Student: The target is a Dabb family protein from an unclassified Vibrio: MIRHLMLVEMKPEATTNEIEIAKQAFIDIPTKIAGIEAVEWGTNNSPEGKNKAYDLAIVMTFTDDSARNIYLTHREHDALKVHFKKIIQDIVVLDYTVY

The starting nanobody, numbered sequentially along its chain, is: QVQLQESGGGLVQAGGSLRLSCAASGRTSSINLMGWFRQAPGKEREFVAAVRWSTGITYNADSVKGRFTISRDNAKNTVSLQMNSLKPEDTAVYYCAAALPTPDGYPGFTYWGQGTQVTVSS

Co-folded model of the target and the binder:
Amino acid sequence: MIRHLMLVEMKPEATTNEIEIAKQAFIDIPTKIAGIEAVEWGTNNSPEGKNKAYDLAIVMTFTDDSARNIYLTHREHDALKVHFKKIIQDIVVLDYTVY
Amino acid sequence: QVQLQESGGGLVQAGGSLRLSCAASGRTSSINLMGWFRQAPGKEREFVAAVRWSTGITYNADSVKGRFTISRDNAKNTVSLQMNSLKPEDTAVYYCAAALPTPDGYPGFTYWGQGTQVTVSS
Repeated sequence: MIRHLMLVEMKPEATTNEIEIAKQAFIDIPTKIAGIEAVEWGTNNSPEGKNKAYDLAIVMTFTDDSARNIYLTHREHDALKVHFKKIIQDIVVLDYTVY
Repeated sequence: QVQLQESGGGLVQAGGSLRLSCAASGRTSSINLMGWFRQAPGKEREFVAAVRWSTGITYNADSVKGRFTISRDNAKNTVSLQMNSLKPEDTAVYYCAAALPTPDGYPGFTYWGQGTQVTVSS
């Protein structure tokens, strides 16, 4: 399986409505694109203060590399990005294999 | 609660400069962000600039980048907005705003000042 990890700094001006629309788009995407096993969305609650400016984590799990490639080029991913771009100040992406 | 009071608005000629100030009072110890928004007649309120209270990291809207500088004074719980090279398009009511941590962890400016008018004449 492939983990697709996104650490996001949200725009300071992002509204709750814009954020909830983006969240719902991520939660809904497994119903629109095959091979997405899980989507997780959570705001930082670590007490250590080591998150720098990244206050949101999104983790997607794909069945394999092929499923991830289909997602990345899919029209529903493009539609999701319209909402996601509205709330992103900065993003760090890290993908890894889960055996 | 947090109370915000703006000052420094006024009338200025195009190309001129103005400095806005905002003082925060009340339960200010948990302020996460402070910043400025503006609203021109007939337009929606738009983001201008913000500063993250703990780190001093600043953010500017593209429309004011390179012309406006936000700064903070944590000891006085104030933020200032230095506005240079002012244009008629900068004419608006400028609102100071503060964001505190929320249970869902999202950013959200929930405390607002009364607003101060900035008018840039051509």

Tutor: Nothing here is measured; all structures and effects on binding are a model's predictions.

Student: What happens with Thr102 to Ser and Pro107 to Thr, in the binder's CDR3?

Tutor: Predicted binding is far weaker. Pro107 rests against the target's Met10 and Ile19, while Thr102 has no lasting contact. Losing the proline ring may matter more, but the model cannot place this design reliably.

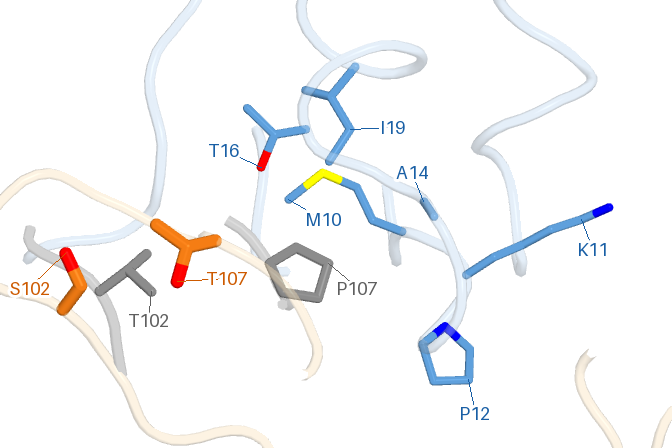
Pro107 to Thr and Thr102 to Ser are overlaid on the earlier pose near target Met10 and Ile19, with old side chains gray, new ones orange and target residues blue. These views use one predicted model apiece and draw its polar contacts as dashes; a bond that most other predictions lack is treated as absent in the text.

Student: And Tyr59 to Ile in CDR2, with Asp104 to Leu and Pro107 to Glu in CDR3?

Tutor: A large predicted loss, with no clear binding position. Tyr59 hydrogen-bonds to the target's Glu9 and lies against its Pro12 and Gln89; isoleucine cannot make that bond. Glutamate brings charge to a greasy patch, and Asp104's backbone hydrogen bond with target Thr43 might also suffer.

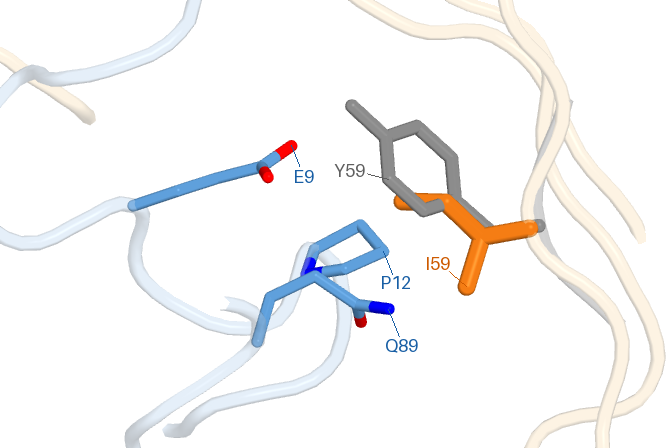
Tyr59 to Ile is overlaid on the earlier pose beside target Glu9, Pro12 and Gln89.

Student: Suppose Tyr59 to Ile comes with Leu33 to Glu, in CDR1?

Tutor: That is predicted to diminish binding sharply. Both original side chains touch the target's Pro12, whose nonpolar ring would be a poor partner for glutamate. No dependable complex emerges to confirm that explanation.

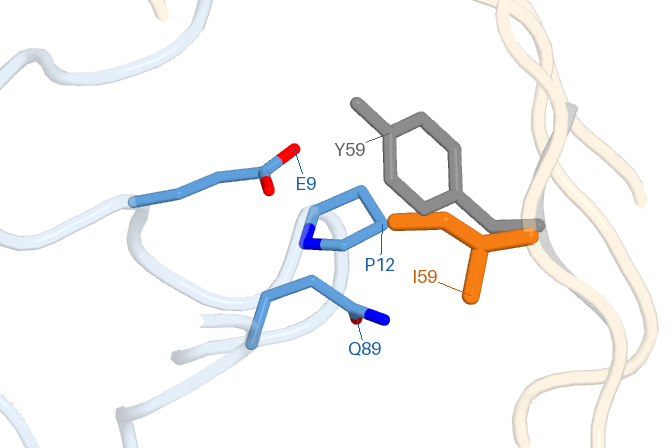
Tyr59 to Ile appears on the earlier pose with target Glu9, Pro12 and Gln89.

Student: What about Pro107 to Tyr alone?

Tutor: By the model, it is much less likely to bind, and its placement is uncertain. In this starting design, proline's compact fit against target Met10 and Ile19, or its stiffening of the loop, seems important.

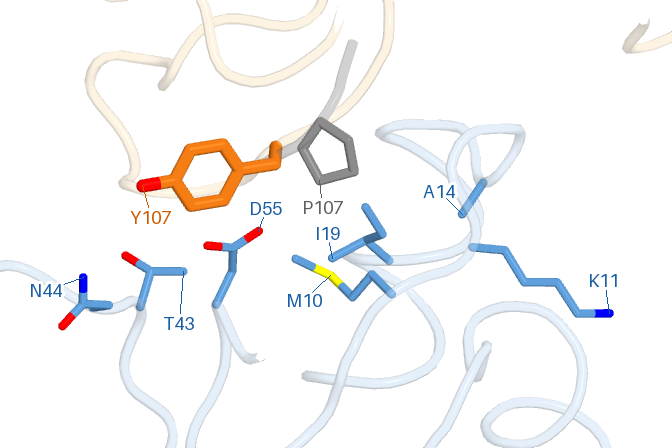
Pro107 to Tyr is shown near target Met10, Ile19 and Thr43.

Student: How about Arg52 to Lys and Tyr59 to Trp in CDR2, plus Tyr106 to Asp in CDR3?

Tutor: Predicted binding is much weaker, with no settled arrangement. Arg52 forms a salt bridge with target Glu9. Tyr106 lies against the target's Met10, Ile19 and Thr43 and hydrogen-bonds to its Glu20 and Trp41. A small, charged aspartate probably cannot replace that ring, though the other changes may contribute.

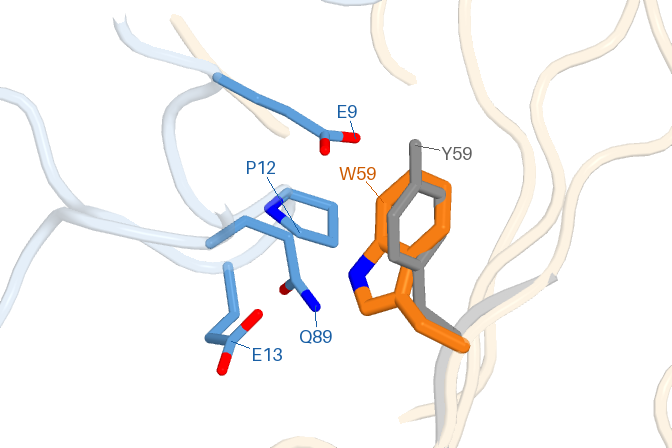
Tyr59 to Trp is overlaid on the earlier pose near target Glu9, Pro12 and Gln89.

Student: And Arg52 to Phe with Tyr106 to Ala?

Tutor: Another large predicted loss. Phenylalanine cannot form a salt bridge, and alanine lacks tyrosine's ring and hydroxyl. Either could explain why the model finds no convincing fit. The starting sequence remains the working design.

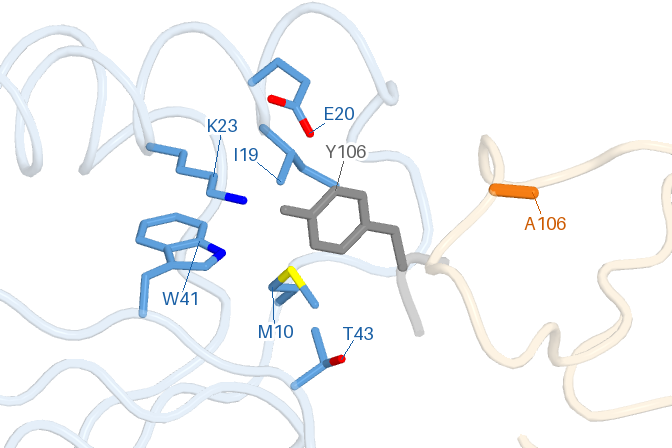
Tyr106 to Ala is set on the earlier pose among target Met10, Ile19, Glu20 and Trp41.

Student: What does Leu33 to Tyr do?

Tutor: It is predicted to boost binding greatly, and this becomes the working design. Like leucine, Tyr33 touches target Pro12, and aromatic rings often stack well on proline, which may explain the gain. Elsewhere, Arg52 trades target Glu9 for Asp55, Tyr106 loses its bond to target Glu20, Pro107 leaves target Ile19, and Asp104 nears the like-charged Glu20. The contacts alone don't account for the gain's size.

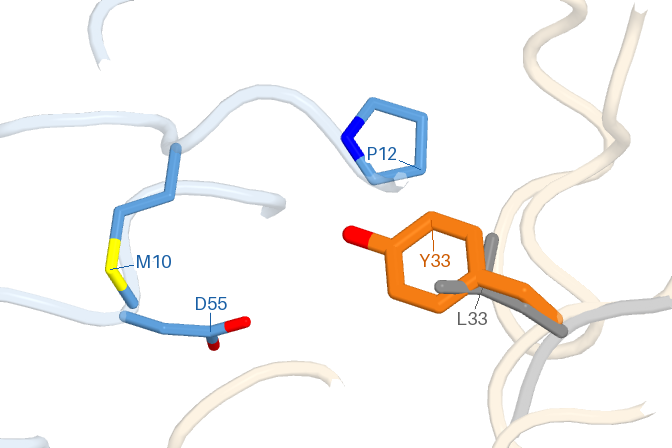
Leu33 to Tyr is shown with target Met10, Pro12 and Asp55.

Student: From there, what about Ile57 to Met in CDR2, Tyr59 to Lys and Asp104 to Asn?

Tutor: Predicted binding is far weaker. Lys59 gains a salt bridge to target Glu13, but sits near the target's positive Lys11 and gives up tyrosine's contacts with Glu9, Pro12 and Gln89. That seems the likeliest cause, since binder position 57 hardly engages either way and Asn104 keeps the backbone bond with target Thr43.

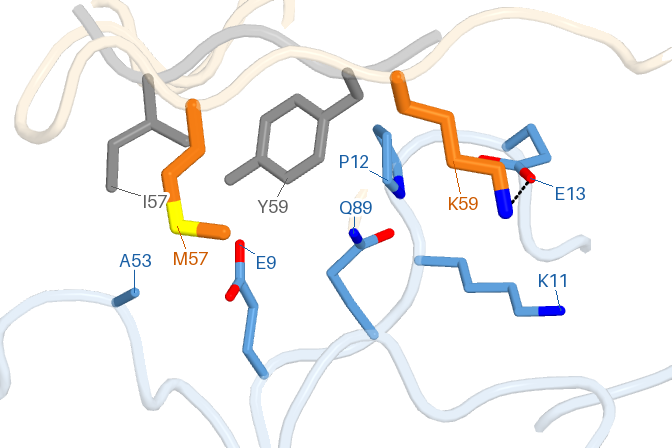
Tyr59 to Lys and Ile57 to Met appear with target Glu9, Lys11, Glu13 and Ala53.

Student: And Arg52 to Asn by itself?

Tutor: A predicted loss. Arginine leans on target Ala53 and pairs with target Asp55, whereas the shorter, neutral asparagine holds no steady contact. New packing elsewhere, on the target's Ile19 and Glu13, apparently doesn't compensate.

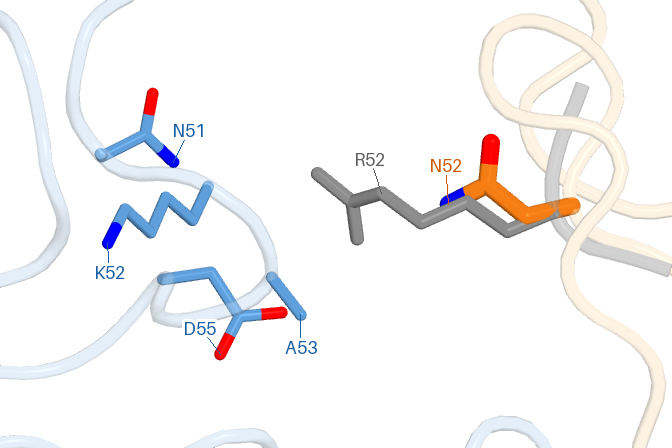
Arg52 to Asn is shown near target Ala53 and Asp55.

Student: What comes of Tyr33 to Trp with Pro107 to Ser?

Tutor: The model makes it far less likely to bind and cannot position it securely. Both original residues touch target Pro12, and Pro107 also meets target Met10. Tryptophan might crowd that spot, or serine might loosen the loop.

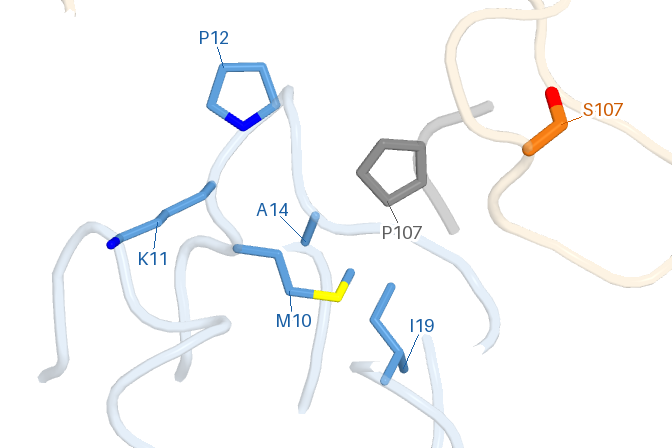
Pro107 to Ser is overlaid on the earlier pose near target Met10 and Pro12.

Student: And Tyr33 to Ile, Arg52 to Lys and Tyr106 to Leu?

Tutor: Together they are predicted to diminish binding greatly, leaving no reliable complex. The binder loses the rings facing target Pro12, Met10 and Ile19, and the hydroxyl bonded to target Trp41. Keeping greasiness and positive charge seems insufficient.

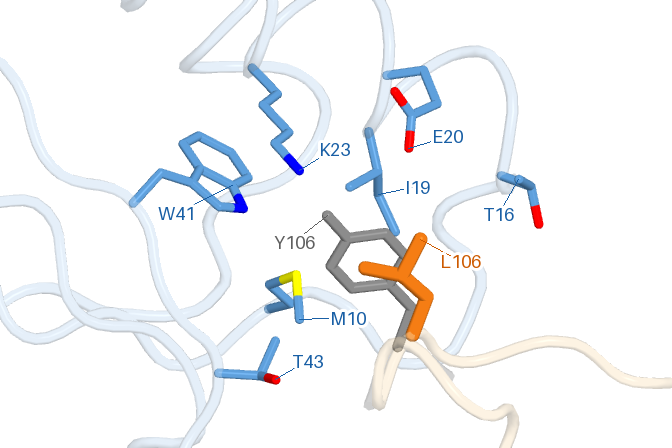
Tyr106 to Leu is shown among target Met10, Ile19, Trp41 and Thr43.

Student: How does Arg52 to Leu with Tyr106 to Phe fare?

Tutor: Predicted binding is much weaker, and the geometry is unresolved. Phenylalanine keeps the ring but cannot hydrogen-bond to target Trp41, while leucine cannot form the salt bridge with target Asp55. Their effects can't be separated.

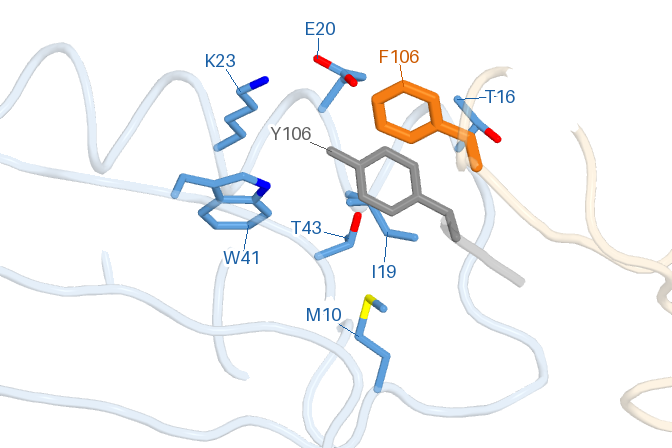
Tyr106 to Phe is set on the earlier pose near target Met10, Ile19 and Trp41.

Student: What about Asn32 to Leu in CDR1 and Pro101 to Ile in CDR3?

Tutor: A predicted gain, so both join Tyr33 in the working design. Asn32 only grazes target Asp55, and Pro101, Leu32 and Ile101 have no persistent contact. The benefit may be indirect: Pro107 regains target Ile19, and Asp104 no longer sits close to the target's negative Glu20.

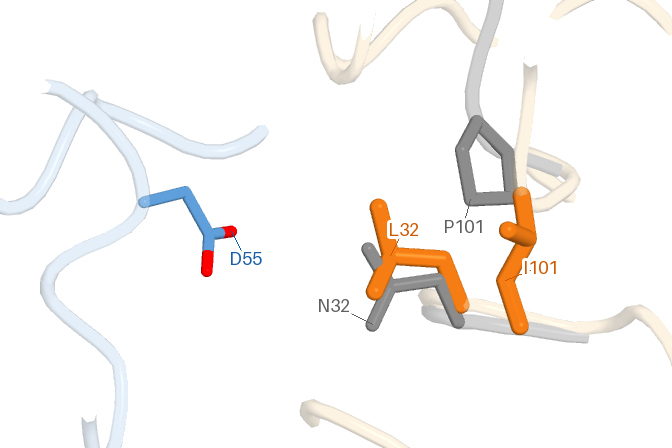
Asn32 to Leu and Pro101 to Ile are shown with target Asp55.

Student: And Ala50 to Pro in CDR2, with Asp104 to Gln?

Tutor: That design is far less likely to bind, by the model, which finds no trustworthy placement. Ala50 nestles against target Pro12, and proline could distort the binder's backbone there. Glutamine could in principle keep the backbone bond with target Thr43, but it may share the blame.

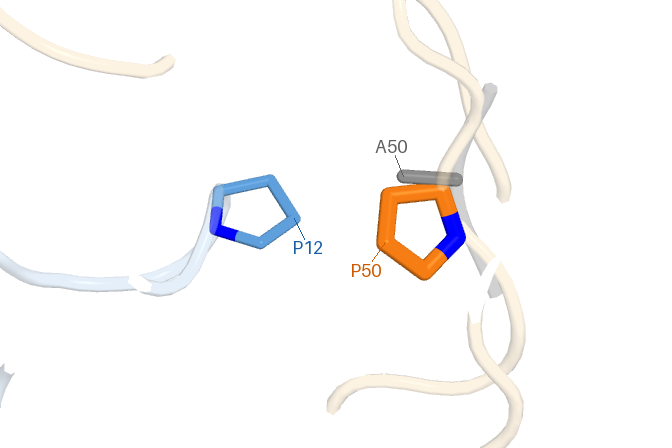
Ala50 to Pro is overlaid on the earlier pose beside target Pro12.

Student: What if Arg52 to Asn, Ser54 to Arg and Pro107 to Tyr come together?

Tutor: Predicted binding is stronger, and the working design takes all three. Where CDR2's Ser54 has no stable partner, the long Arg54 hydrogen-bonds to the target's Asn51 and Lys52 backbone. Asn52 just brushes target Asp55. Tyr107 exchanges proline's contacts for packing and a backbone hydrogen bond with target Thr16.

The binder also shifts. Leu32 meets target Asp55, Ile101 meets target Thr43, and Tyr33 bonds to the backbone of target Met10, while Asp104 and Tyr106 release Thr43 and Tyr106 loses target Trp41. Asn52 and Tyr107 are each predicted losses alone in earlier designs, so their effects seem to depend on context. Arg54 may favor the shift, but it is never tried alone.

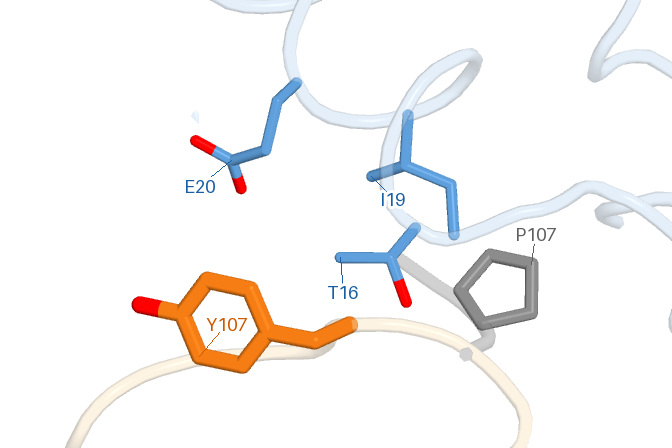
Pro107 to Tyr is shown near target Thr16, Ile19 and Glu20, with the old binder laid onto the new pose.

Student: And Ile101 to Leu with Tyr106 to Ser?

Tutor: A large predicted loss. Leu101 keeps target Thr43 but loses target Asp55, and little Ser106 abandons the target's Met10 and Ile19. Tyr107 moves onto target Met10 and Pro12, while Tyr33 loses its hydrogen bond and the binder's Phe109 leaves Pro12. Removing the ring at 106 plausibly unsettles its neighbors.

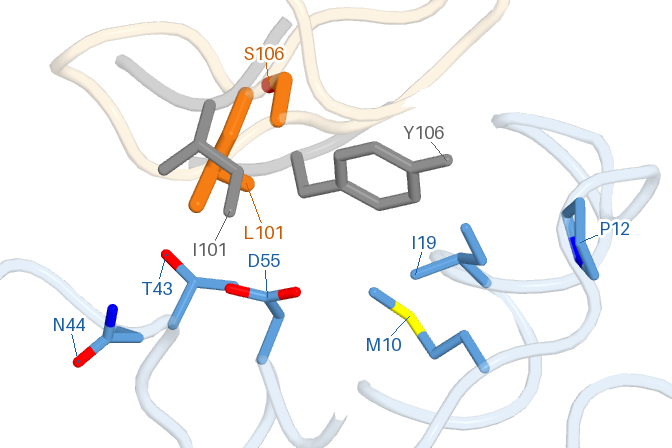
Ile101 to Leu and Tyr106 to Ser appear with target Met10, Ile19, Thr43 and Asp55.

Student: Which design is best overall?

Tutor: The one with Leu32, Tyr33, Asn52, Arg54, Ile101 and Tyr107, whose predicted binding is far stronger than the start's: QVQLQESGGGLVQAGGSLRLSCAASGRTSSILYMGWFRQAPGKEREFVAAVNWRTGITYNADSVKGRFTISRDNAKNTVSLQMNSLKPEDTAVYYCAAALITPDGYYGFTYWGQGTQVTVSS

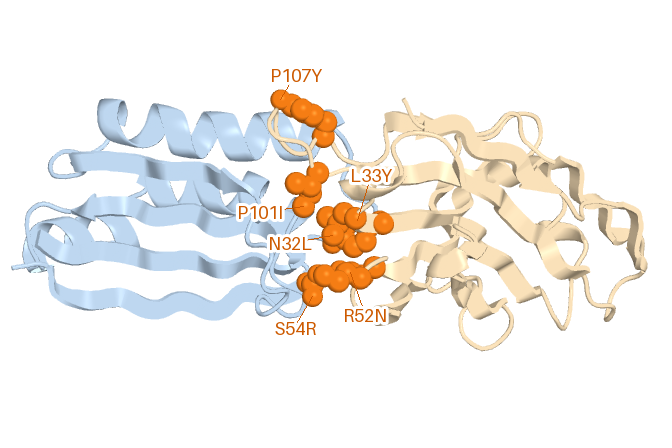
The final complex shows the target in pale blue, the binder in pale orange and side chains differing from the start as orange spheres.

Student: So what does this target want from a binder?

Tutor: The predictions favor surrounding the target's Pro12 with the binder's aromatic Tyr33, Tyr59 and Phe109 and small Ala50, with framework Phe47 against target Glu13. Tyr33 has the clearest support, as a change made alone. They also favor Tyr59's hydroxyl at target Glu9 and Tyr106's ring on target Met10 and Ile19. Around that core, they favor nonpolar side chains at binder positions 32 and 101, and a long hydrogen-bond donor at 54 together with Asn52 and Tyr107.

They disfavor replacing Tyr59 or Tyr106, or putting charge at 33 or proline at 50, though those changes only appear in combinations. Positions 52 and 107 call for care, because a change predicted to weaken binding alone can suit a binder that sits differently.